# Designing a minibinder against a Kribbella DUF4031 protein

The target is a DUF4031 domain-containing protein from Kribbella.

Target sequence: MTVYVDDMRRQVRPGSERWSHLFATTTRELDEFAAMLGQARDLIEDEGGVHEHYLISDAERRIALACGAVNLSYPRGVALLLATRRRRVTPAADKENGR

Starting binder: DEDLFEFIDFRFEQFLDNLEDVLDEEEFSEGDRSVLFDIIFMMFLDIWVEILENPISESELKKLFKDFVKRAKKLFKKLKKKKEKRKRKRKRKR

Predicted starting complex, target first:
């Protein structure tokens, strides 16, 4: 099981919570880890897709790292992960659409 | 190419600054902002993926960013209409 967190830590408004992202190798691993952090399952984003993730707070990010999550730099490290996911998610689509 | 990454990061930060001003004027809640920004961050990451996987020119990058801005504006208008009708699950738990 490999779970990732990034280090975006961006506020959407000055003084607001700092948000980062939680990713995993599979949806099941992601959901199990997110549940451990206290996330409701319906907060998952892009389930089954290339961008599948949960938004996490700074506190949740620290807990995830302490529990063995692997840090990805934002945006470079995340982009490398997403590039790998795109190749796995669309192998049949490559031949079908020619794109 | 580090120059292309620096260019796109600078343009993205300018875009976010302008968006924050618009969201303040439109009185978007923290929850609605979080939903909008997260989708925008993912769309921006797709540009980074393109740079990492393909040799692209500065001209091609400008085209990608222009398309990103167009798509982000479309998303903003869609979310604004939804906000007027009802709030949604993505509103930071409200």
């Amino acid at each position: 099981m490999t779970v990732y967190v990034d280090d975006m830590r961006r506020q959407v408004r000055p003084g607001s919570e700092r948000w980062s992202h939680l990713f995993a190798t599979t949806t099941r691993e992601l959901d199990e880890f997110a549940a451990m952090l206290g996330q409701a399952r319906d907060l998952i984003e892009d389930e089954g897709g290339v961008h599948e993730h949960y938004l996490i707070s700074d506190a949740e990010r620290r807990i995830a790292l302490a529990c063995g999550a692997v840090n990805l730099s934002y945006p470079r490290g995340v982009a490398l992960l997403l590039a790998t996911r795109r190749r796995r998610v669309t192998p049949a689509a490559d031949k079908e659409n020619g794109r | 190419d580090e120059d292309l990454f620096e260019f796109i990061d600078f343009r993205f930060e300018q875009f976010l600054d302008n968006l924050e001003d618009v969201l303040d004027e439109e009185e978007f809640s923290e929850g609605d902002r979080s939903v909008l920004f997260d989708i925008i961050f993912m769309m921006f990451l797709d540009i980074w993926v393109e740079i990492l996987e393909n040799p692209i020119s500065e001209s091609e990058l400008k085209k990608l960013f222009k398309d990103f801005v167009k798509r982000a504006k479309k998303l903003f208008k869609k979310l604004k209409k939804k906000k007027e009708k009802r709030k949604r699950k993505r509103k930071r738990k409200r």

Every structure and every effect on binding described here is a computed prediction, not a measurement.

## Step 1: E13D, E30D, L52F

In the starting binder, our first incumbent, Glu13 on helix 1 forms a salt bridge with target Arg10. On helix 2, Glu30 rests against target Arg13, and Leu52 against target Ala79 and Leu80. Introduced together, E13D, E30D and L52F are a predicted setback for binding.

Asp30 now pairs with target Arg13 and Phe52 adds target Arg76, but Asp13 hardly reaches Arg10, and binder Glu53 loses its bridge to target Arg87. The lost bridges may outweigh the additions, though no single swap can be blamed.

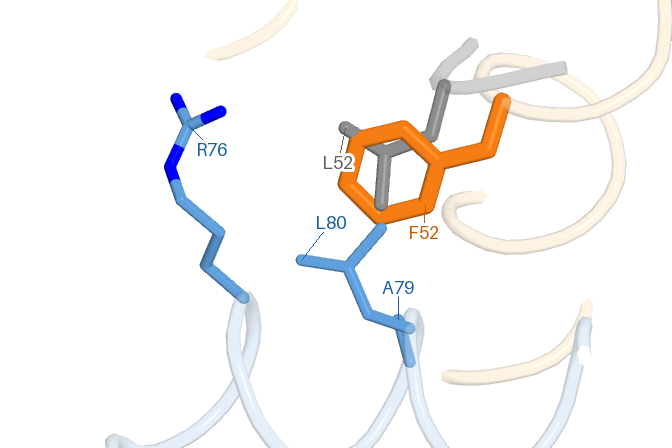
L52F, with the old side chain in gray, the new one in orange, and target Arg76, Ala79 and Leu80 in blue. Here and below, any dashes link polar atoms that lie close in one sampled model; the text counts only contacts that most of the models share.

## Step 2: E30Q, L45F, D46N

Along binder helix 2, Glu30 meets target Arg13, Leu45 sits among target Tyr74, Pro75, Val78 and Leu82, and Asp46 hydrogen-bonds to target His51. With E30Q, L45F and D46N, the binder is expected to bind much less tightly.

It can no longer be placed reliably on the target, so there are no contacts to interpret.

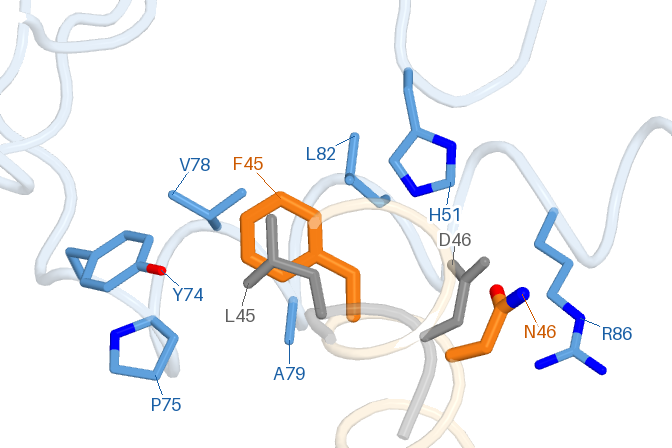
L45F and D46N, with target His51, Tyr74, Pro75, Val78, Ala79, Leu82 and Arg86.

## Step 3: D38N, F44M, R92K

Binder Asp38 hydrogen-bonds to target His21 and His53 and lies against Leu55, close to the like charge of target Glu45. Binder Phe44 only grazes target Tyr74, and Arg92 on helix 3 has no lasting contact. For D38N, F44M and R92K, the computed verdict is neutral, and the incumbent stays.

Asn38 keeps only target Leu55. Relief of the charge repulsion may offset the lost hydrogen bonds.

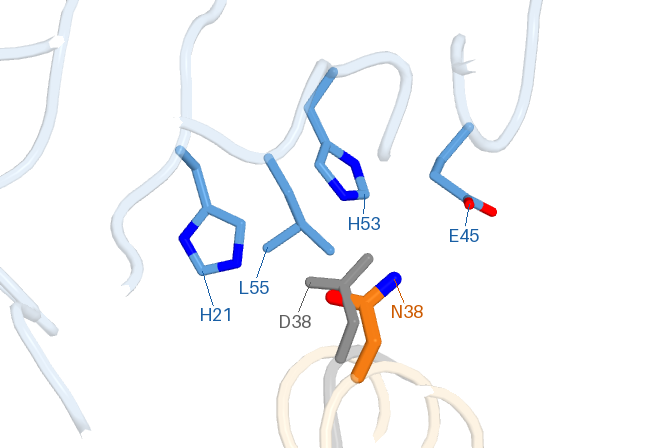
D38N, with target His21, Glu45, His53 and Leu55.

## Step 4: F37A

Phe37, on binder helix 2, leans on target Val12. Variant F37A behaves in the prediction as a compromised binder.

Ala37 makes no stable contact, which suggests that covering Val12 takes a larger nonpolar side chain.

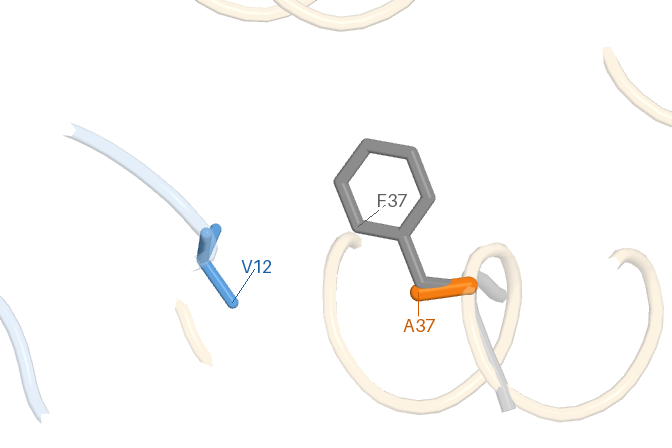
F37A, with target Val12.

## Step 5: E20Q, M42F

Glu20 on binder helix 1 just brushes target Val12, while Met42 on helix 2 lies against target His21, His51 and His53. Introduced into this binder, E20Q and M42F are a predicted improvement, and both carry forward in a new incumbent.

Gln20 hydrogen-bonds to the Val12 backbone. Phe42 keeps the histidines and also reaches target Phe23 and Leu82. A ring plausibly fills this largely aromatic pocket better, but either swap could be responsible.

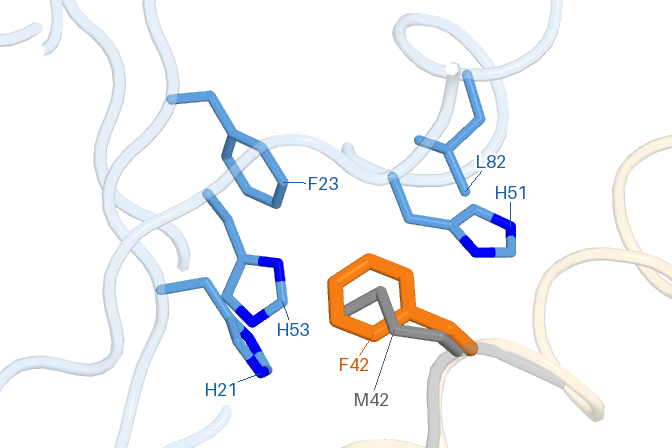
M42F, with target His21, Phe23, His51, His53 and Leu82.

## Step 6: R33S

Arg33, on binder helix 2, lies against target Val12 and Arg13, despite sharing the latter's charge. With R33S, the binder is expected to bind less tightly.

Ser33 scarcely reaches either residue, although binder Asp24 picks up a salt bridge to target Arg13. The long side chain's packing seems to be worth more than its charge costs.

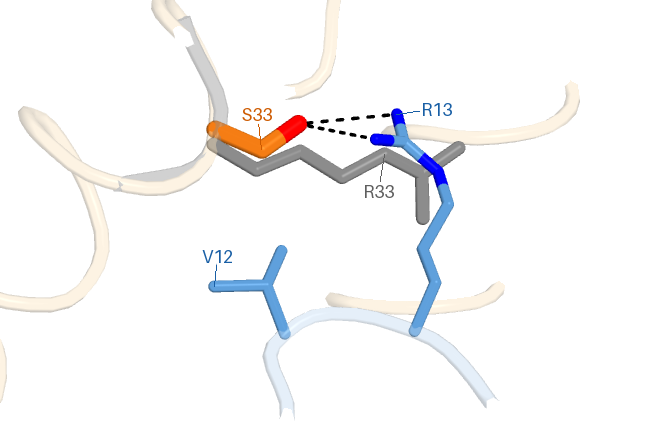
R33S, with target Val12 and Arg13.

## Step 7: F12E, F28M

Phe12 on binder helix 1 skims target Tyr74, and Phe28, in a binder loop, makes a backbone hydrogen bond to target Arg13. For F12E with F28M, the computed verdict is a large loss.

Glu12 hydrogen-bonds to Tyr74 and bridges to target Arg10, but binder Glu13 loses its own bridge there, and Met28 hardly meets Arg13. The new ion pair may simply replace the old one, while removing the rings could loosen the binder's fold.

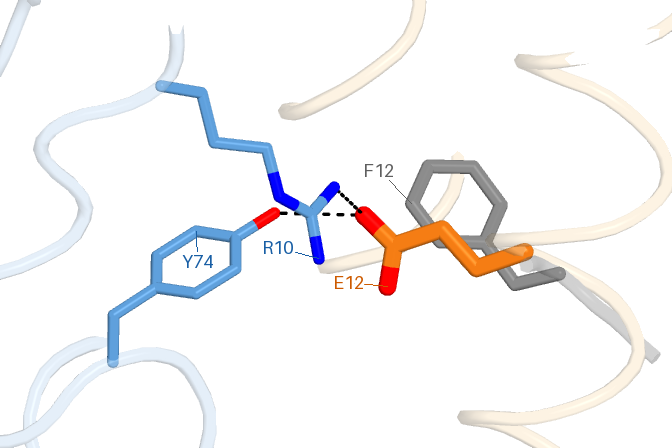
F12E, with target Arg10 and Tyr74.

## Step 8: F41A, W48D

On binder helix 2, Phe41 covers target Met8 and Arg10, and Trp48 covers target Pro75, Arg76 and Ala79. The variant with F41A and W48D is modelled as a weaker binder.

Only glancing contacts remain: Ala41 with target Tyr74, and Asp48 with Pro75 and Ala79. Lost nonpolar burial at either site, or both, is the likely cause.

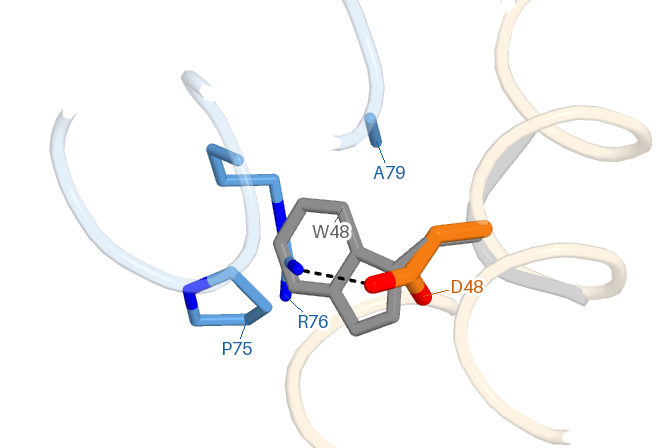
W48D, with target Pro75, Arg76 and Ala79.

## Step 9: L45F

Binder Leu45 still sits among target Tyr74, Pro75, Val78 and Leu82. Introduced alone, L45F is a predicted improvement for binding and joins the incumbent.

Phe45 keeps those neighbours and adds target His21. Binder Phe41 and Phe44 also settle onto Tyr74, and Phe44 onto Pro75, so the larger ring appears to knit an aromatic cluster together. The failure in step 2 probably reflects the accompanying swaps or the earlier background, which lacks Phe42.

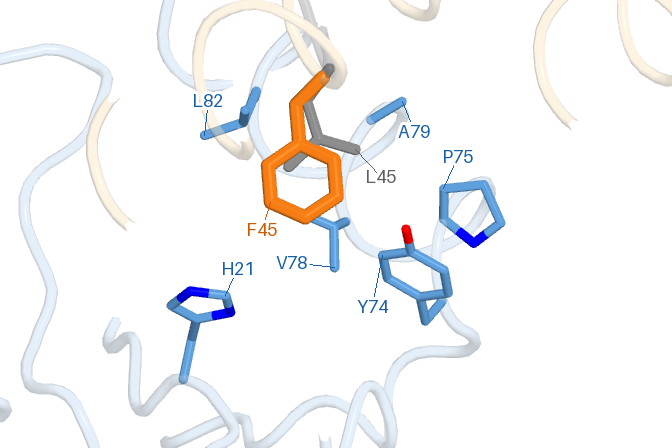
L45F, with target His21, Tyr74, Pro75, Val78, Ala79 and Leu82.

## Step 10: S34I, W48D, E50D

On binder helix 2, Ser34 brushes target Val12, Trp48 covers target Pro75, Arg76 and Ala79, and Glu50 pairs with target Arg86. With S34I, W48D and E50D, the binder is expected to bind far less tightly.

No dependable arrangement of the complex emerges. Given step 8, W48D is a suspect, but this step does not isolate it.

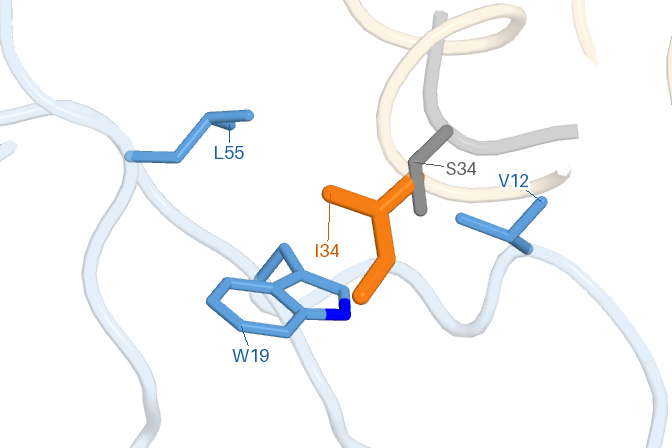
S34I, with target Val12, Trp19 and Leu55.

## Step 11: E13K

Binder Glu13 holds the salt bridge to target Arg10, and E13K reverses its charge. The computed verdict is a large loss.

Lys13 finds no stable partner, presumably repelled by the arginine. Binder Leu16 comes to rest on Arg10, but Phe44 leaves target Tyr74 and Pro75, so the disturbance seems to spread beyond the ion pair.

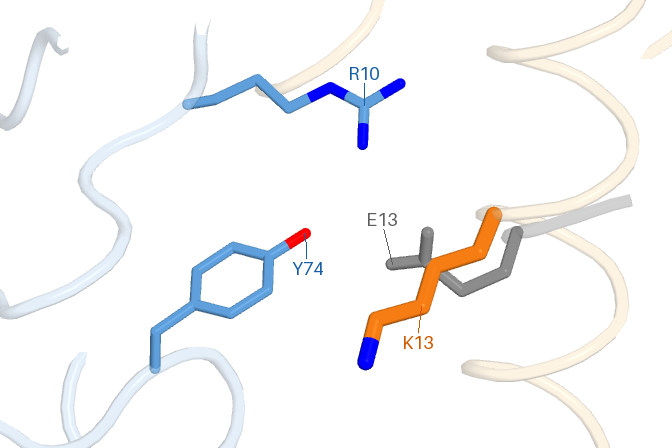
E13K, with target Arg10 and Tyr74.

## Step 12: F44L

In the incumbent, Phe44 rests on target Tyr74 and Pro75. Variant F44L behaves in the prediction as a severely compromised binder.

Its position on the target becomes uncertain. Leucine may be a poor substitute for a flat ring against tyrosine and proline. Methionine seems tolerated in step 3, but there the position is hardly engaged.

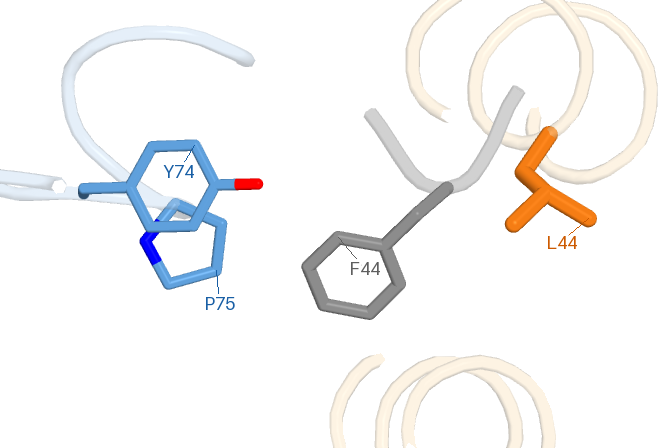
F44L, with target Tyr74 and Pro75.

## Step 13: F42Y

Binder Phe42 occupies the pocket of target His21, Phe23, His51, His53 and Leu82. Introduced here, F42Y is a major predicted setback.

The complex is too uncertain to read contacts from. Since the pocket accepts methionine and phenylalanine, the added hydroxyl probably lacks either room or a hydrogen-bond partner to repay its burial.

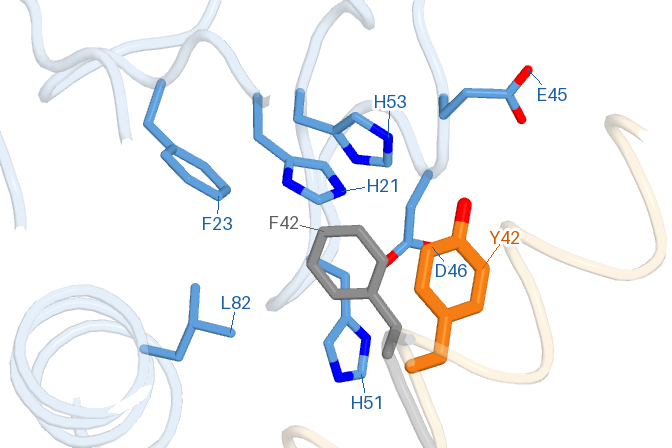
F42Y, with target His21, Phe23, Glu45, Asp46, His51, His53 and Leu82.

## Step 14: D1P, S34I, E50D

The binder's N-terminal Asp1 has no lasting contact, Ser34 grazes target Val12, and Glu50 bridges to target Arg86. With D1P, S34I and E50D, the binder is expected to bind more tightly, and it becomes the incumbent.

Ile34 nestles against target Val12 and Trp19, Asp50 keeps the bridge, and Pro1 stays out of the interface. The added nonpolar packing is the most visible explanation, though none of these swaps is tested alone.

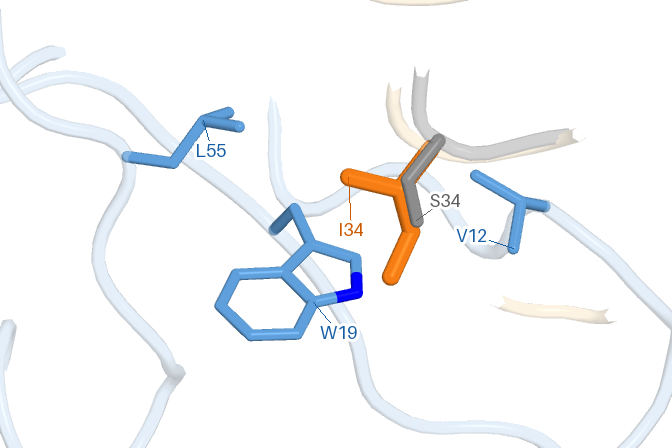
S34I, with target Val12, Trp19 and Leu55.

## Step 15: R33Q

Binder Arg33 still lies along target Val12 and Arg13, and R33Q makes it neutral and somewhat shorter. The computed verdict is a large loss.

Gln33 keeps Val12 but lets go of Arg13. Binder Phe28 loses its backbone hydrogen bond to that arginine, and Phe41 and Phe44 come off target Tyr74. Together with the serine result, this suggests that Arg33 helps hold the target loop in place.

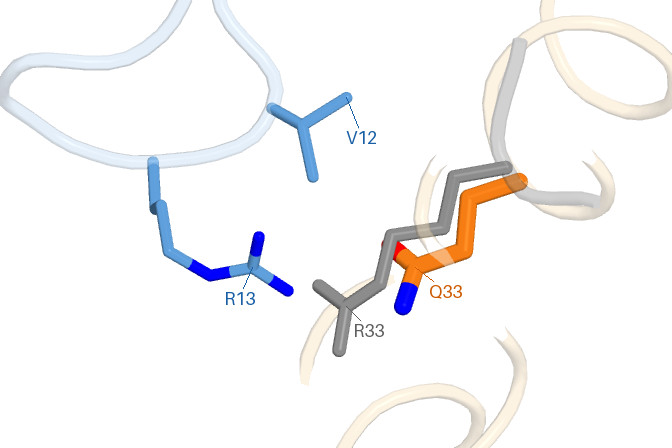
R33Q, with target Val12 and Arg13.

## Step 16: W48D

Binder Trp48 spans Pro75, Arg76 and Ala79 on the target helix. Variant W48D, with no accompanying swap, is modelled as a much weaker binder.

It has no reliable placement, probably because a small, charged side chain cannot cover this mostly nonpolar surface, even with Arg76 nearby. This swap alone is enough to account for the loss in step 10.

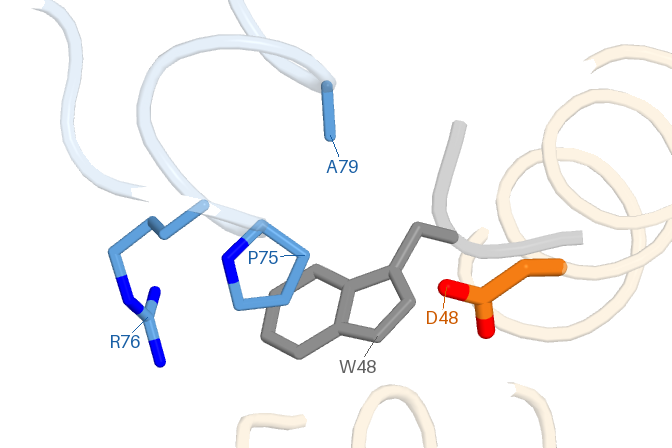
W48D, with target Pro75, Arg76 and Ala79.

## The best design and what the target wants

The best design is the incumbent from step 14, which carries D1P, E20Q, S34I, M42F, L45F and E50D. It is predicted to bind far better than the start, and its interface is modelled with confidence.

Final binder: PEDLFEFIDFRFEQFLDNLQDVLDEEEFSEGDRIVLFDIIFFMFFDIWVDILENPISESELKKLFKDFVKRAKKLFKKLKKKKEKRKRKRKRKR

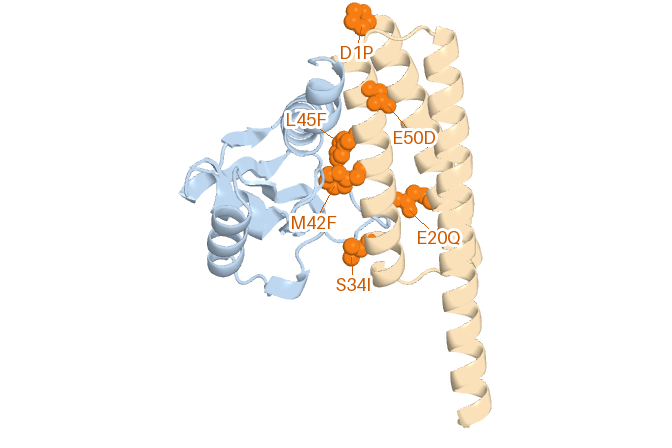
The final complex, with the target in pale blue, the binder in pale orange, and side chains that differ from the start as orange spheres.

The predictions favor an aromatic face on binder helix 2: Phe42 in the target's histidine-lined pocket, Phe41, Phe44 and Phe45 around target Tyr74, and Trp48 over target Pro75 and Ala79. At the target's Val12 and Arg13 loop, they favor bulky nonpolar side chains at binder positions 34 and 37, and arginine at 33 despite the like charge. The evidence for positions 34 and 41 comes only from combined swaps.

Around this core, they favor acids facing the target's arginines, most clearly binder Glu13 opposite Arg10. Binder Asp46, Asp50 and Glu53 pair with target Arg86, and Glu53 also with Arg87, though none is tested alone.

The predictions argue against trimming the engaged rings, adding a hydroxyl at binder position 42, shortening Arg33, or placing aspartate at 48 or a positive charge at 13.